Minibinder design against a Thermotogae iron-only hydrogenase system regulator

Target, the regulator or possibly one domain of it: MENFYSINIVVGKRSESYDKVNEILHNFSKYIKLRVGYPIEEEDSAVIFILFKGNNDILGSFTGKLGQIKYVKVKSMLIKKEG

Starting minibinder, 94 residues: SSERAERRRAFRKVARLLREFAERNGNVRLMVYPDPDDGDLVFELAVDLPGDDSDSESLAEILEKFVEALMEFLLEHLDLDDDWSIDITLYPAQ

Predicted structure:
Amino acid sequence: MENFYSINIVVGKRSESYDKVNEILHNFSKYIKLRVGYPIEEEDSAVIFILFKGNNDILGSFTGKLGQIKYVKVKSMLIKKEG
Amino acid sequence: SSERAERRRAFRKVARLLREFAERNGNVRLMVYPDPDDGDLVFELAVDLPGDDSDSESLAEILEKFVEALMEFLLEHLDLDDDWSIDITLYPAQ
């Protein structure tokens, strides 16, 4: 069963972490329906919001891989169940 | 029609919805323009988020609330079954 999730990604030290974050976003692009970015250039950081459509296994893989990246914090929230 | 034409129609629908969202939310302004390399629409929202009486909330929390409202609005009006995704950049409206 697929659901919609909101995923918040806080990217610290973009110069060191951004390439790895982007690689994971690319690898999961099939499941990403909306990407909202807010760069905070003064702090070398960014906040990225993802509208993700998938099951719990795919979500867990996505957030787990992001959470392993140094200076990256991830949280997810269910926002809509497929009815 | 081709997959490219279908994406362009969907992006134009997104532009209309984002304009409607911005009209309902007076602190939001939409800029839409074609990408010079591939012609796909680029979506930017200028948002007046910080600086009022929200001194107890972090920027991340304020952005989270705004983006959740945006996502809920888009989910009500879009069929998100396609293989393409929408990219939006937010920045301060200052």

The site was a beta sheet on the target, with hydrophobic residues such as F4, L34, V36, Y38, F49 and L51 exposed and lysines around the margin. The starting binder laid its second helix across this face and paired its third strand with the target's edge strand, from K33 to G37. None of these binders was made or assayed, and every structure and binding effect is a prediction. A script chose the swaps, and each mutant was built on and compared with the baseline, the best design up to that point.

L to M at position 63, in the second helix, reduced predicted binding, and leucine stayed. Both side chains lay against target Y38 and F49, so the local contacts did not explain the drop. Elsewhere, binder V67 lost touch with target V36, and binder D81 came near the like-charged target E82, either of which may have contributed.

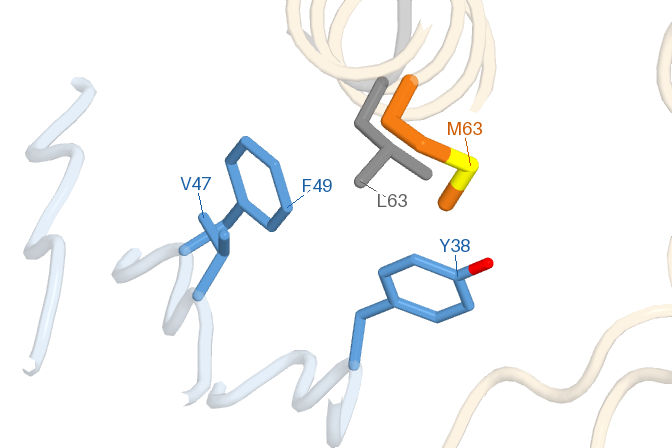
L to M at position 63 beside target Y38, V47 and F49, with the old side chain gray, the new one orange and target residues blue. Here and below, any dashes link polar atoms that lie close in one sampled model; some don't hold up in repeat predictions, and the text doesn't count them.

S to A at position 56, in the same helix, improved predicted binding and became the baseline. Serine had made no steady contact, whereas alanine grazed target V10, I40, S45 and V47. Binder L49 reached target Y38 and binder E57 formed a salt bridge with target K73, although binder E64 lost its hydrogen bond to target N8 and binder D87 left target R35. Alanine favors helices and plausibly suited this mostly nonpolar patch better than a hydroxyl did.

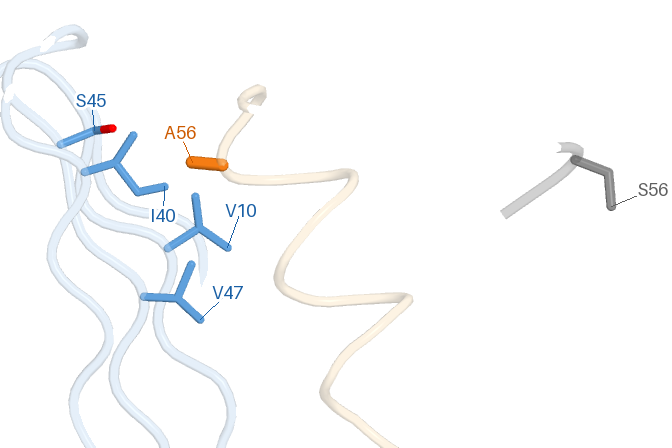
S to A at position 56 near target V10, I40, S45 and V47, with the old binder laid onto the new pose.

A mutant combining A to S at position 60, L to I at position 75 and I to S at position 88 had greatly reduced predicted binding and was dropped. Binder S60 traded target V47 for a faint contact with F49, and binder I75 kept target L51 but exchanged F4 and K80 for I79. In the third strand, binder S88 retained the backbone hydrogen bonds but met target V36 instead of L34. Putting a small polar residue against that hydrophobic edge was a plausible cost, though it was not isolated.

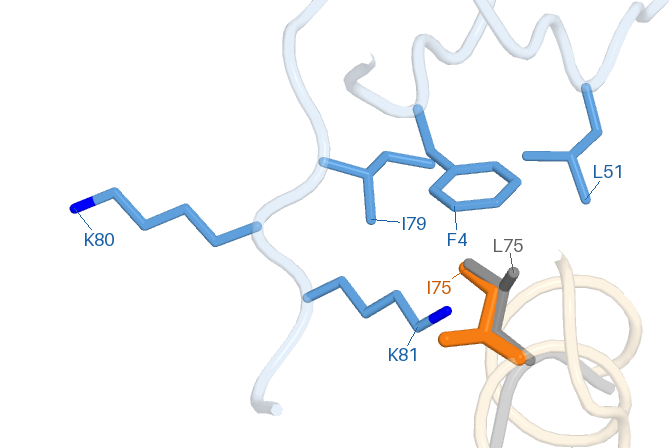
L to I at position 75, with target F4, L51, I79, K80 and K81.

With A to S at position 60 alone, predicted binding was essentially unchanged, and the baseline stood. Serine rested against target V47 just as alanine had. The preceding loss therefore probably required at least one of the other swaps.

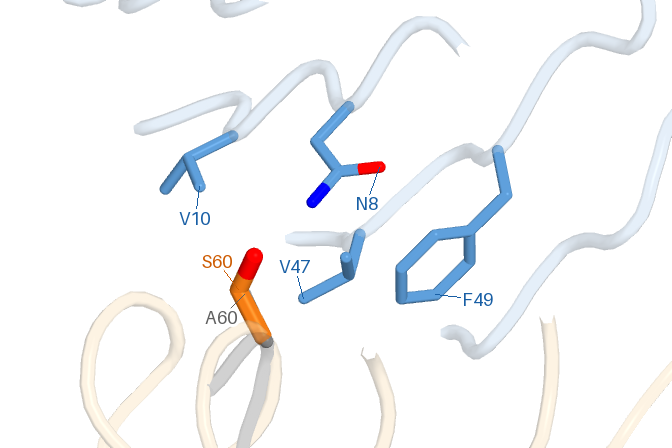
A to S at position 60, with target N8, V10, V47 and F49.

A to V at position 60, L to V at position 75 and D to E at position 82 together reduced predicted binding sharply and were discarded. Binder V60 only brushed target V10 and V47, the shorter V75 no longer reached target F4, and binder E57 lost its salt bridge to target K73. Binder E82 gained a backbone hydrogen bond to target K33, but the valines, which are less comfortable in helices, may have cost more.

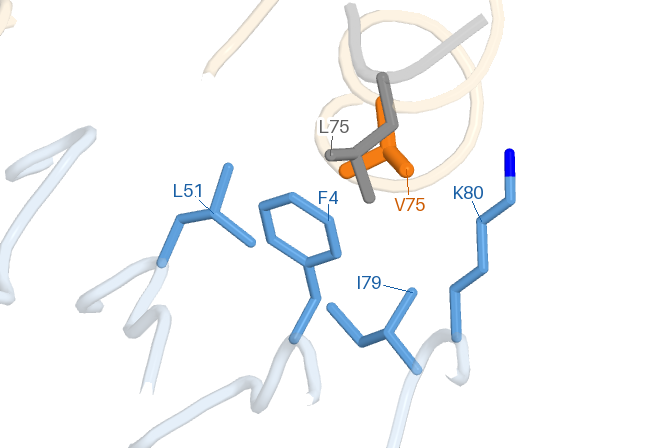
L to V at position 75, with target F4, L51, I79 and K80.

A to S at position 60, E to L at position 68 and D to V at position 82 improved predicted binding, and all three entered the baseline. Binder S60 still lay on target V47. Binder L68 replaced a charged side chain against target M77 with a hydrophobic one, a likely better match for methionine. In the loop, binder V82 made a backbone hydrogen bond to target K33, which aspartate had only skimmed, and binder L75 added target I79. Since S60 alone had been neutral, the gain probably involved position 68, position 82 or both.

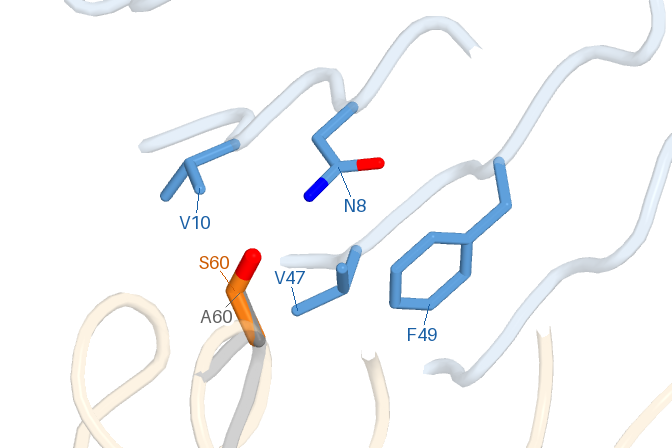
A to S at position 60 in the three-swap mutant, with target N8, V10, V47 and F49.

E to D at position 76, I to M at position 86 and A to D at position 93 left predicted binding much reduced, and none was kept. Positions 76 and 93 had no steady target contact before or after, and binder M86 preserved both the strand pairing and the contact with target L34. However, binder M71 lost target L34, binder D81 its salt bridge to target K53, and binder V82 its bond to target K33. Despite new contacts nearby, this suggested a poorer fit around the start of the binder strand.

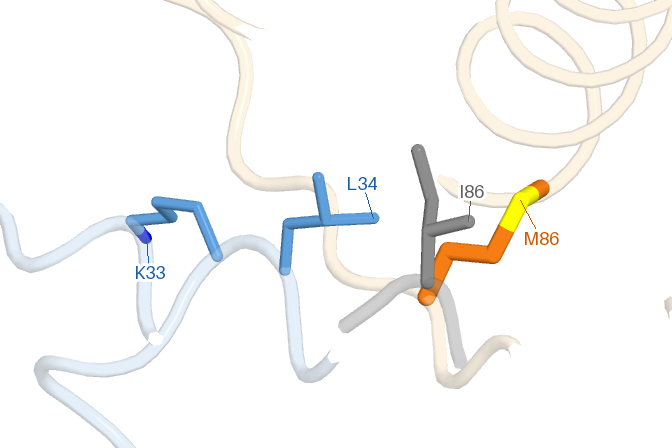
I to M at position 86, with target K33 and L34.

L to Y at position 63 left predicted binding about unchanged and was not adopted. Tyrosine met the same target rings, Y38 and F49, while binder L49 slipped off Y38. The position apparently had room for an aromatic side chain, so bulk was an unlikely reason for the earlier methionine result.

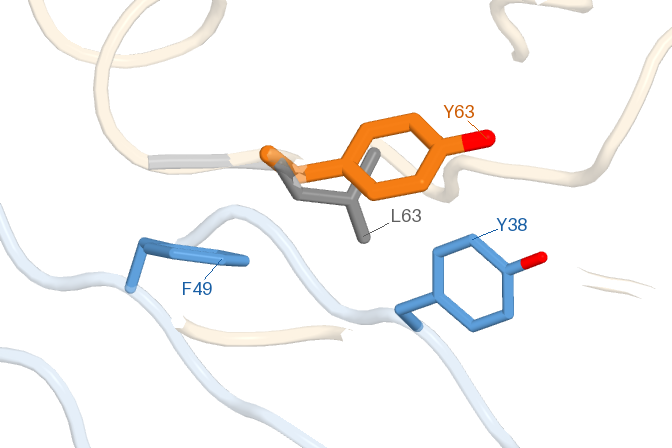
L to Y at position 63, with target Y38 and F49.

After S to T at position 54, F to A at position 73 and D to P at position 81, predicted binding was reduced, and the baseline remained. Binder T54 lacked serine's hydrogen bond to target E43, and proline could not replace aspartate's salt bridge to target K53. Binder F73 had made no steady target contact, but it may have supported the helix, since binder M71 lost target L34 and I79. These costs could not be separated.

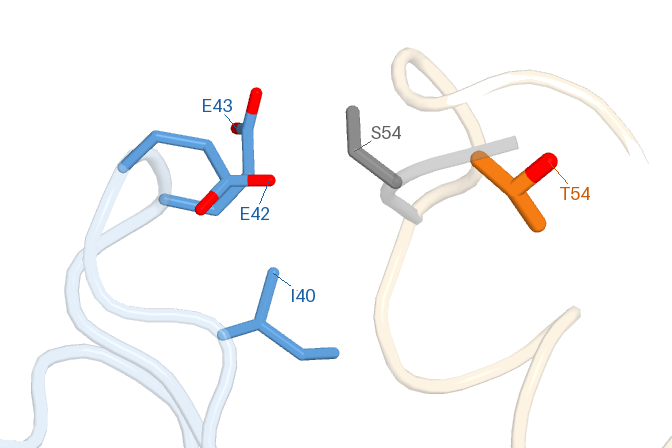
S to T at position 54, with target I40, E42 and E43.

L to I at position 75, W to I at position 84 and S to T at position 85 made no real difference to predicted binding and were set aside. Binder I75 kept leucine's partners, target F4, L51, I79 and K80, and position 84 remained marginal to the interface. Binder T85 formed a hydrogen bond to the backbone of target I32, perhaps offsetting the lost bond between binder V82 and target K33.

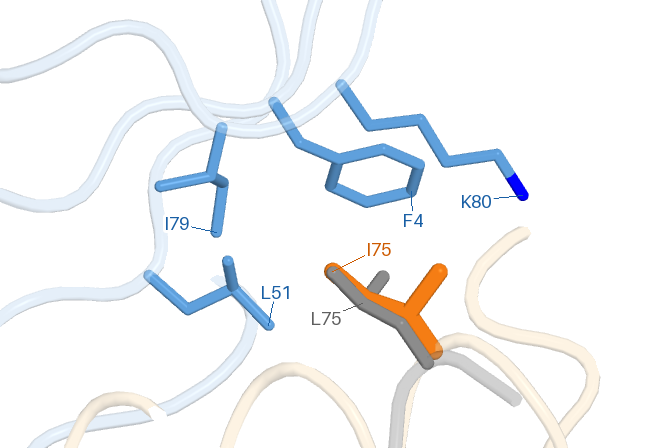
L to I at position 75 in the mutant also changed at 84 and 85, with target F4, L51, I79 and K80.

L to P at position 90 reduced predicted binding by a wide margin, so leucine was retained. It had touched target V36 and Y38 and hydrogen bonded through its backbone to G37, whereas proline kept only Y38. Proline has no amide hydrogen to donate and fits poorly in a paired strand. The disruption seemed to spread, as binder V82, S85 and I86 all lost contacts with target K33.

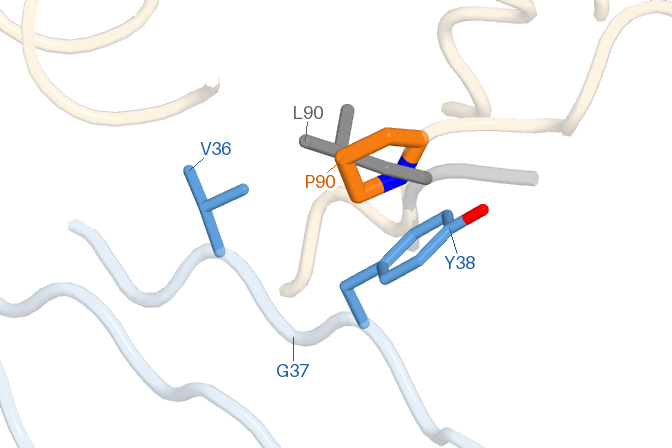
L to P at position 90, with target V36, G37 and Y38.

The mutant with E to D at position 57, W to I at position 84 and I to M at position 86 showed strongly reduced predicted binding and was not carried forward. Binder D57 still formed a salt bridge with target K73 but no longer nestled against it, and I84 only grazed target K33. Binder M86 lost its backbone pairing with K33, while binder M71 and L74 both left target L34. Both mutants containing M86 had thus loosened the cover over L34, hinting that the strand preferred isoleucine's branched shape, though neither isolated the swap.

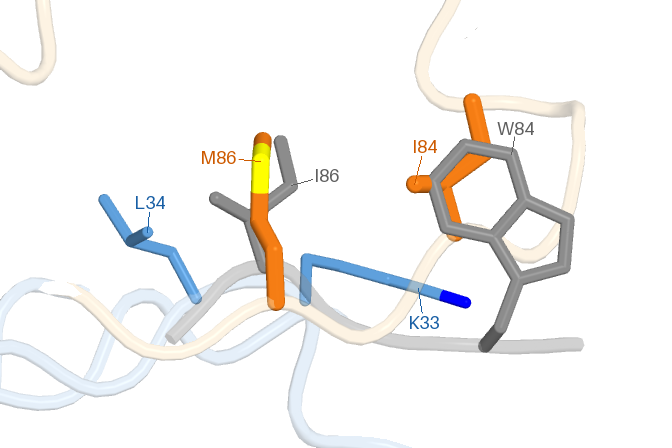
I to M at position 86 and W to I at position 84, with target K33 and L34.

For L to I at position 75 alone, predicted binding was virtually unchanged, and leucine stayed. Isoleucine held target F4, L51 and K80 and gave up I79, which binder L68 picked up. A hydrophobic residue of the same size appeared to serve equally well, shifting suspicion for the earlier three-swap loss toward binder S88.

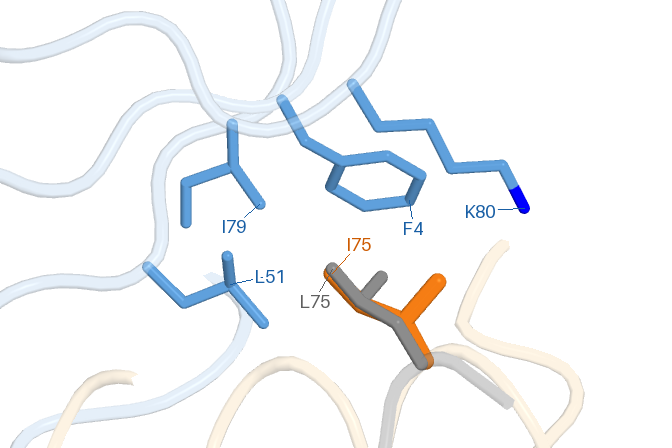
L to I at position 75 as a single swap, with target F4, L51, I79 and K80.

A to R at position 5, L to I at position 75 and W to I at position 84 reduced predicted binding and were dropped. Position 5, in the first helix, made no steady target contact either way, binder I75 kept all of leucine's partners, and I84 brushed target K33. Binder V82 and S85 lost their contacts with K33, although S85 gained a hydrogen bond to target I32. The similar mutant that was neutral had T85 and lacked R5, and the contacts did not settle which difference mattered.

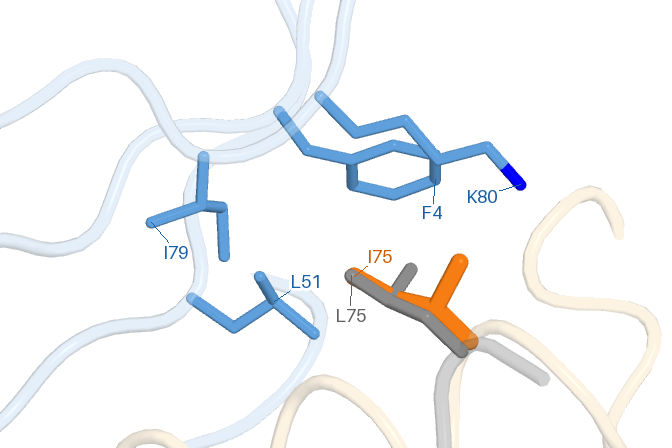
L to I at position 75 in the mutant also changed at 5 and 84, with target F4, L51, I79 and K80.

L to D at position 74 greatly reduced predicted binding and was rejected. Leucine had rested against target L34, but the mutant could not be placed reliably on the target, so its contacts were uncertain. A carboxylate in this hydrophobic spot would be costly to bury and might also have destabilized the helix.

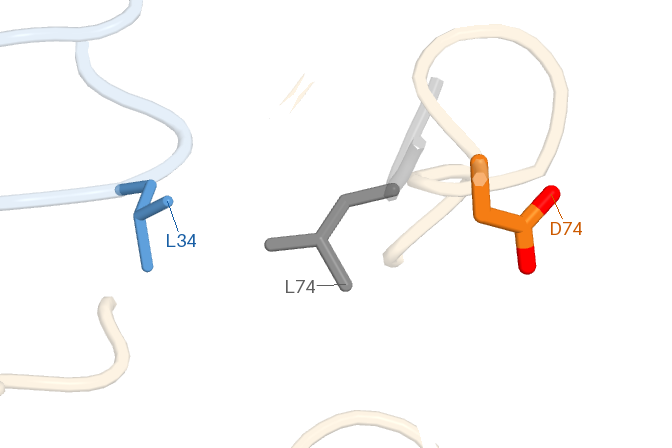
L to D at position 74, with target L34.

With S to A at position 60, L to F at position 75 and L to K at position 80, predicted binding was heavily reduced, and the baseline held. Binder A60 still met target V47. Binder F75 touched only target F4, losing L51, I79 and K80, while the new binder lysine gave up leucine's contact with F4. Binder M71 also lost target S6 and I79, and binder D81 its salt bridge. An oversized ring, a charge beside target F4, or both probably disturbed this corner.

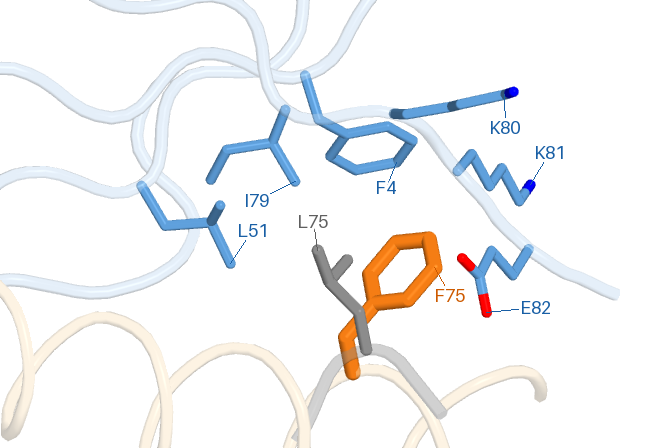
L to F at position 75, with target F4, L51, I79, K80, K81 and E82.

L to I at position 59 left predicted binding effectively unchanged and was not kept. Both residues lay against target Y38 and I40, suggesting that this patch accepted either branching pattern.

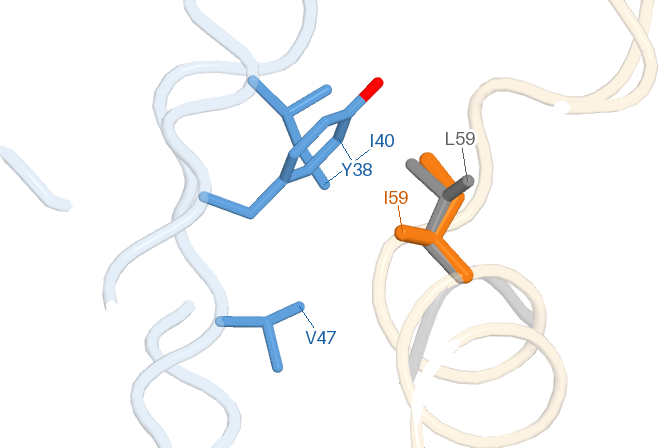
L to I at position 59, with target Y38, I40 and V47.

The best design overall carried S to A at position 56, A to S at position 60, E to L at position 68 and D to V at position 82. Its predicted binding was greatly improved over the start, with a confidently modelled interface.

Final minibinder: SSERAERRRAFRKVARLLREFAERNGNVRLMVYPDPDDGDLVFELAVDLPGDDSDAESLSEILEKFVLALMEFLLEHLDLDVDWSIDITLYPAQ

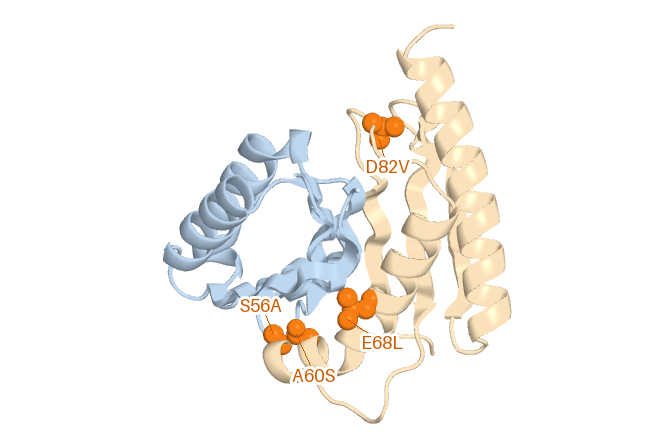
The whole final complex, with the target pale blue, the binder pale orange and side chains that differ from the start as orange spheres.

The predictions favored a hydrophobic helix face over the target's sheet, next to an intact paired strand. Binder I86, I88 and L90 bonded through their backbones to target K33, R35 and G37, while their side chains covered L34, V36 and Y38. On the helix, binder V67, M71 and L74 covered the area around target L34, V36, F49 and L51, and binder L75 and L80 closed around target F4. Leucine or isoleucine suited binder positions 59 and 75, leucine or tyrosine suited 63, and alanine or serine suited 60. Alanine was preferred to serine at 56, while L68 and V82 were favored only as part of a combination. At the rim, the best model paired binder E57, E64 and D81 with target K73, K75 and K53, and binder S54 with target E43.

The clearest things to avoid in the binder, by these predictions, were proline at position 90, aspartate at 74 and, less severely, methionine at 63. Evidence from combined swaps also argued, less firmly, against serine at 88, methionine at 86, valine or phenylalanine at 75, lysine at 80 and removing the rim's polar contacts.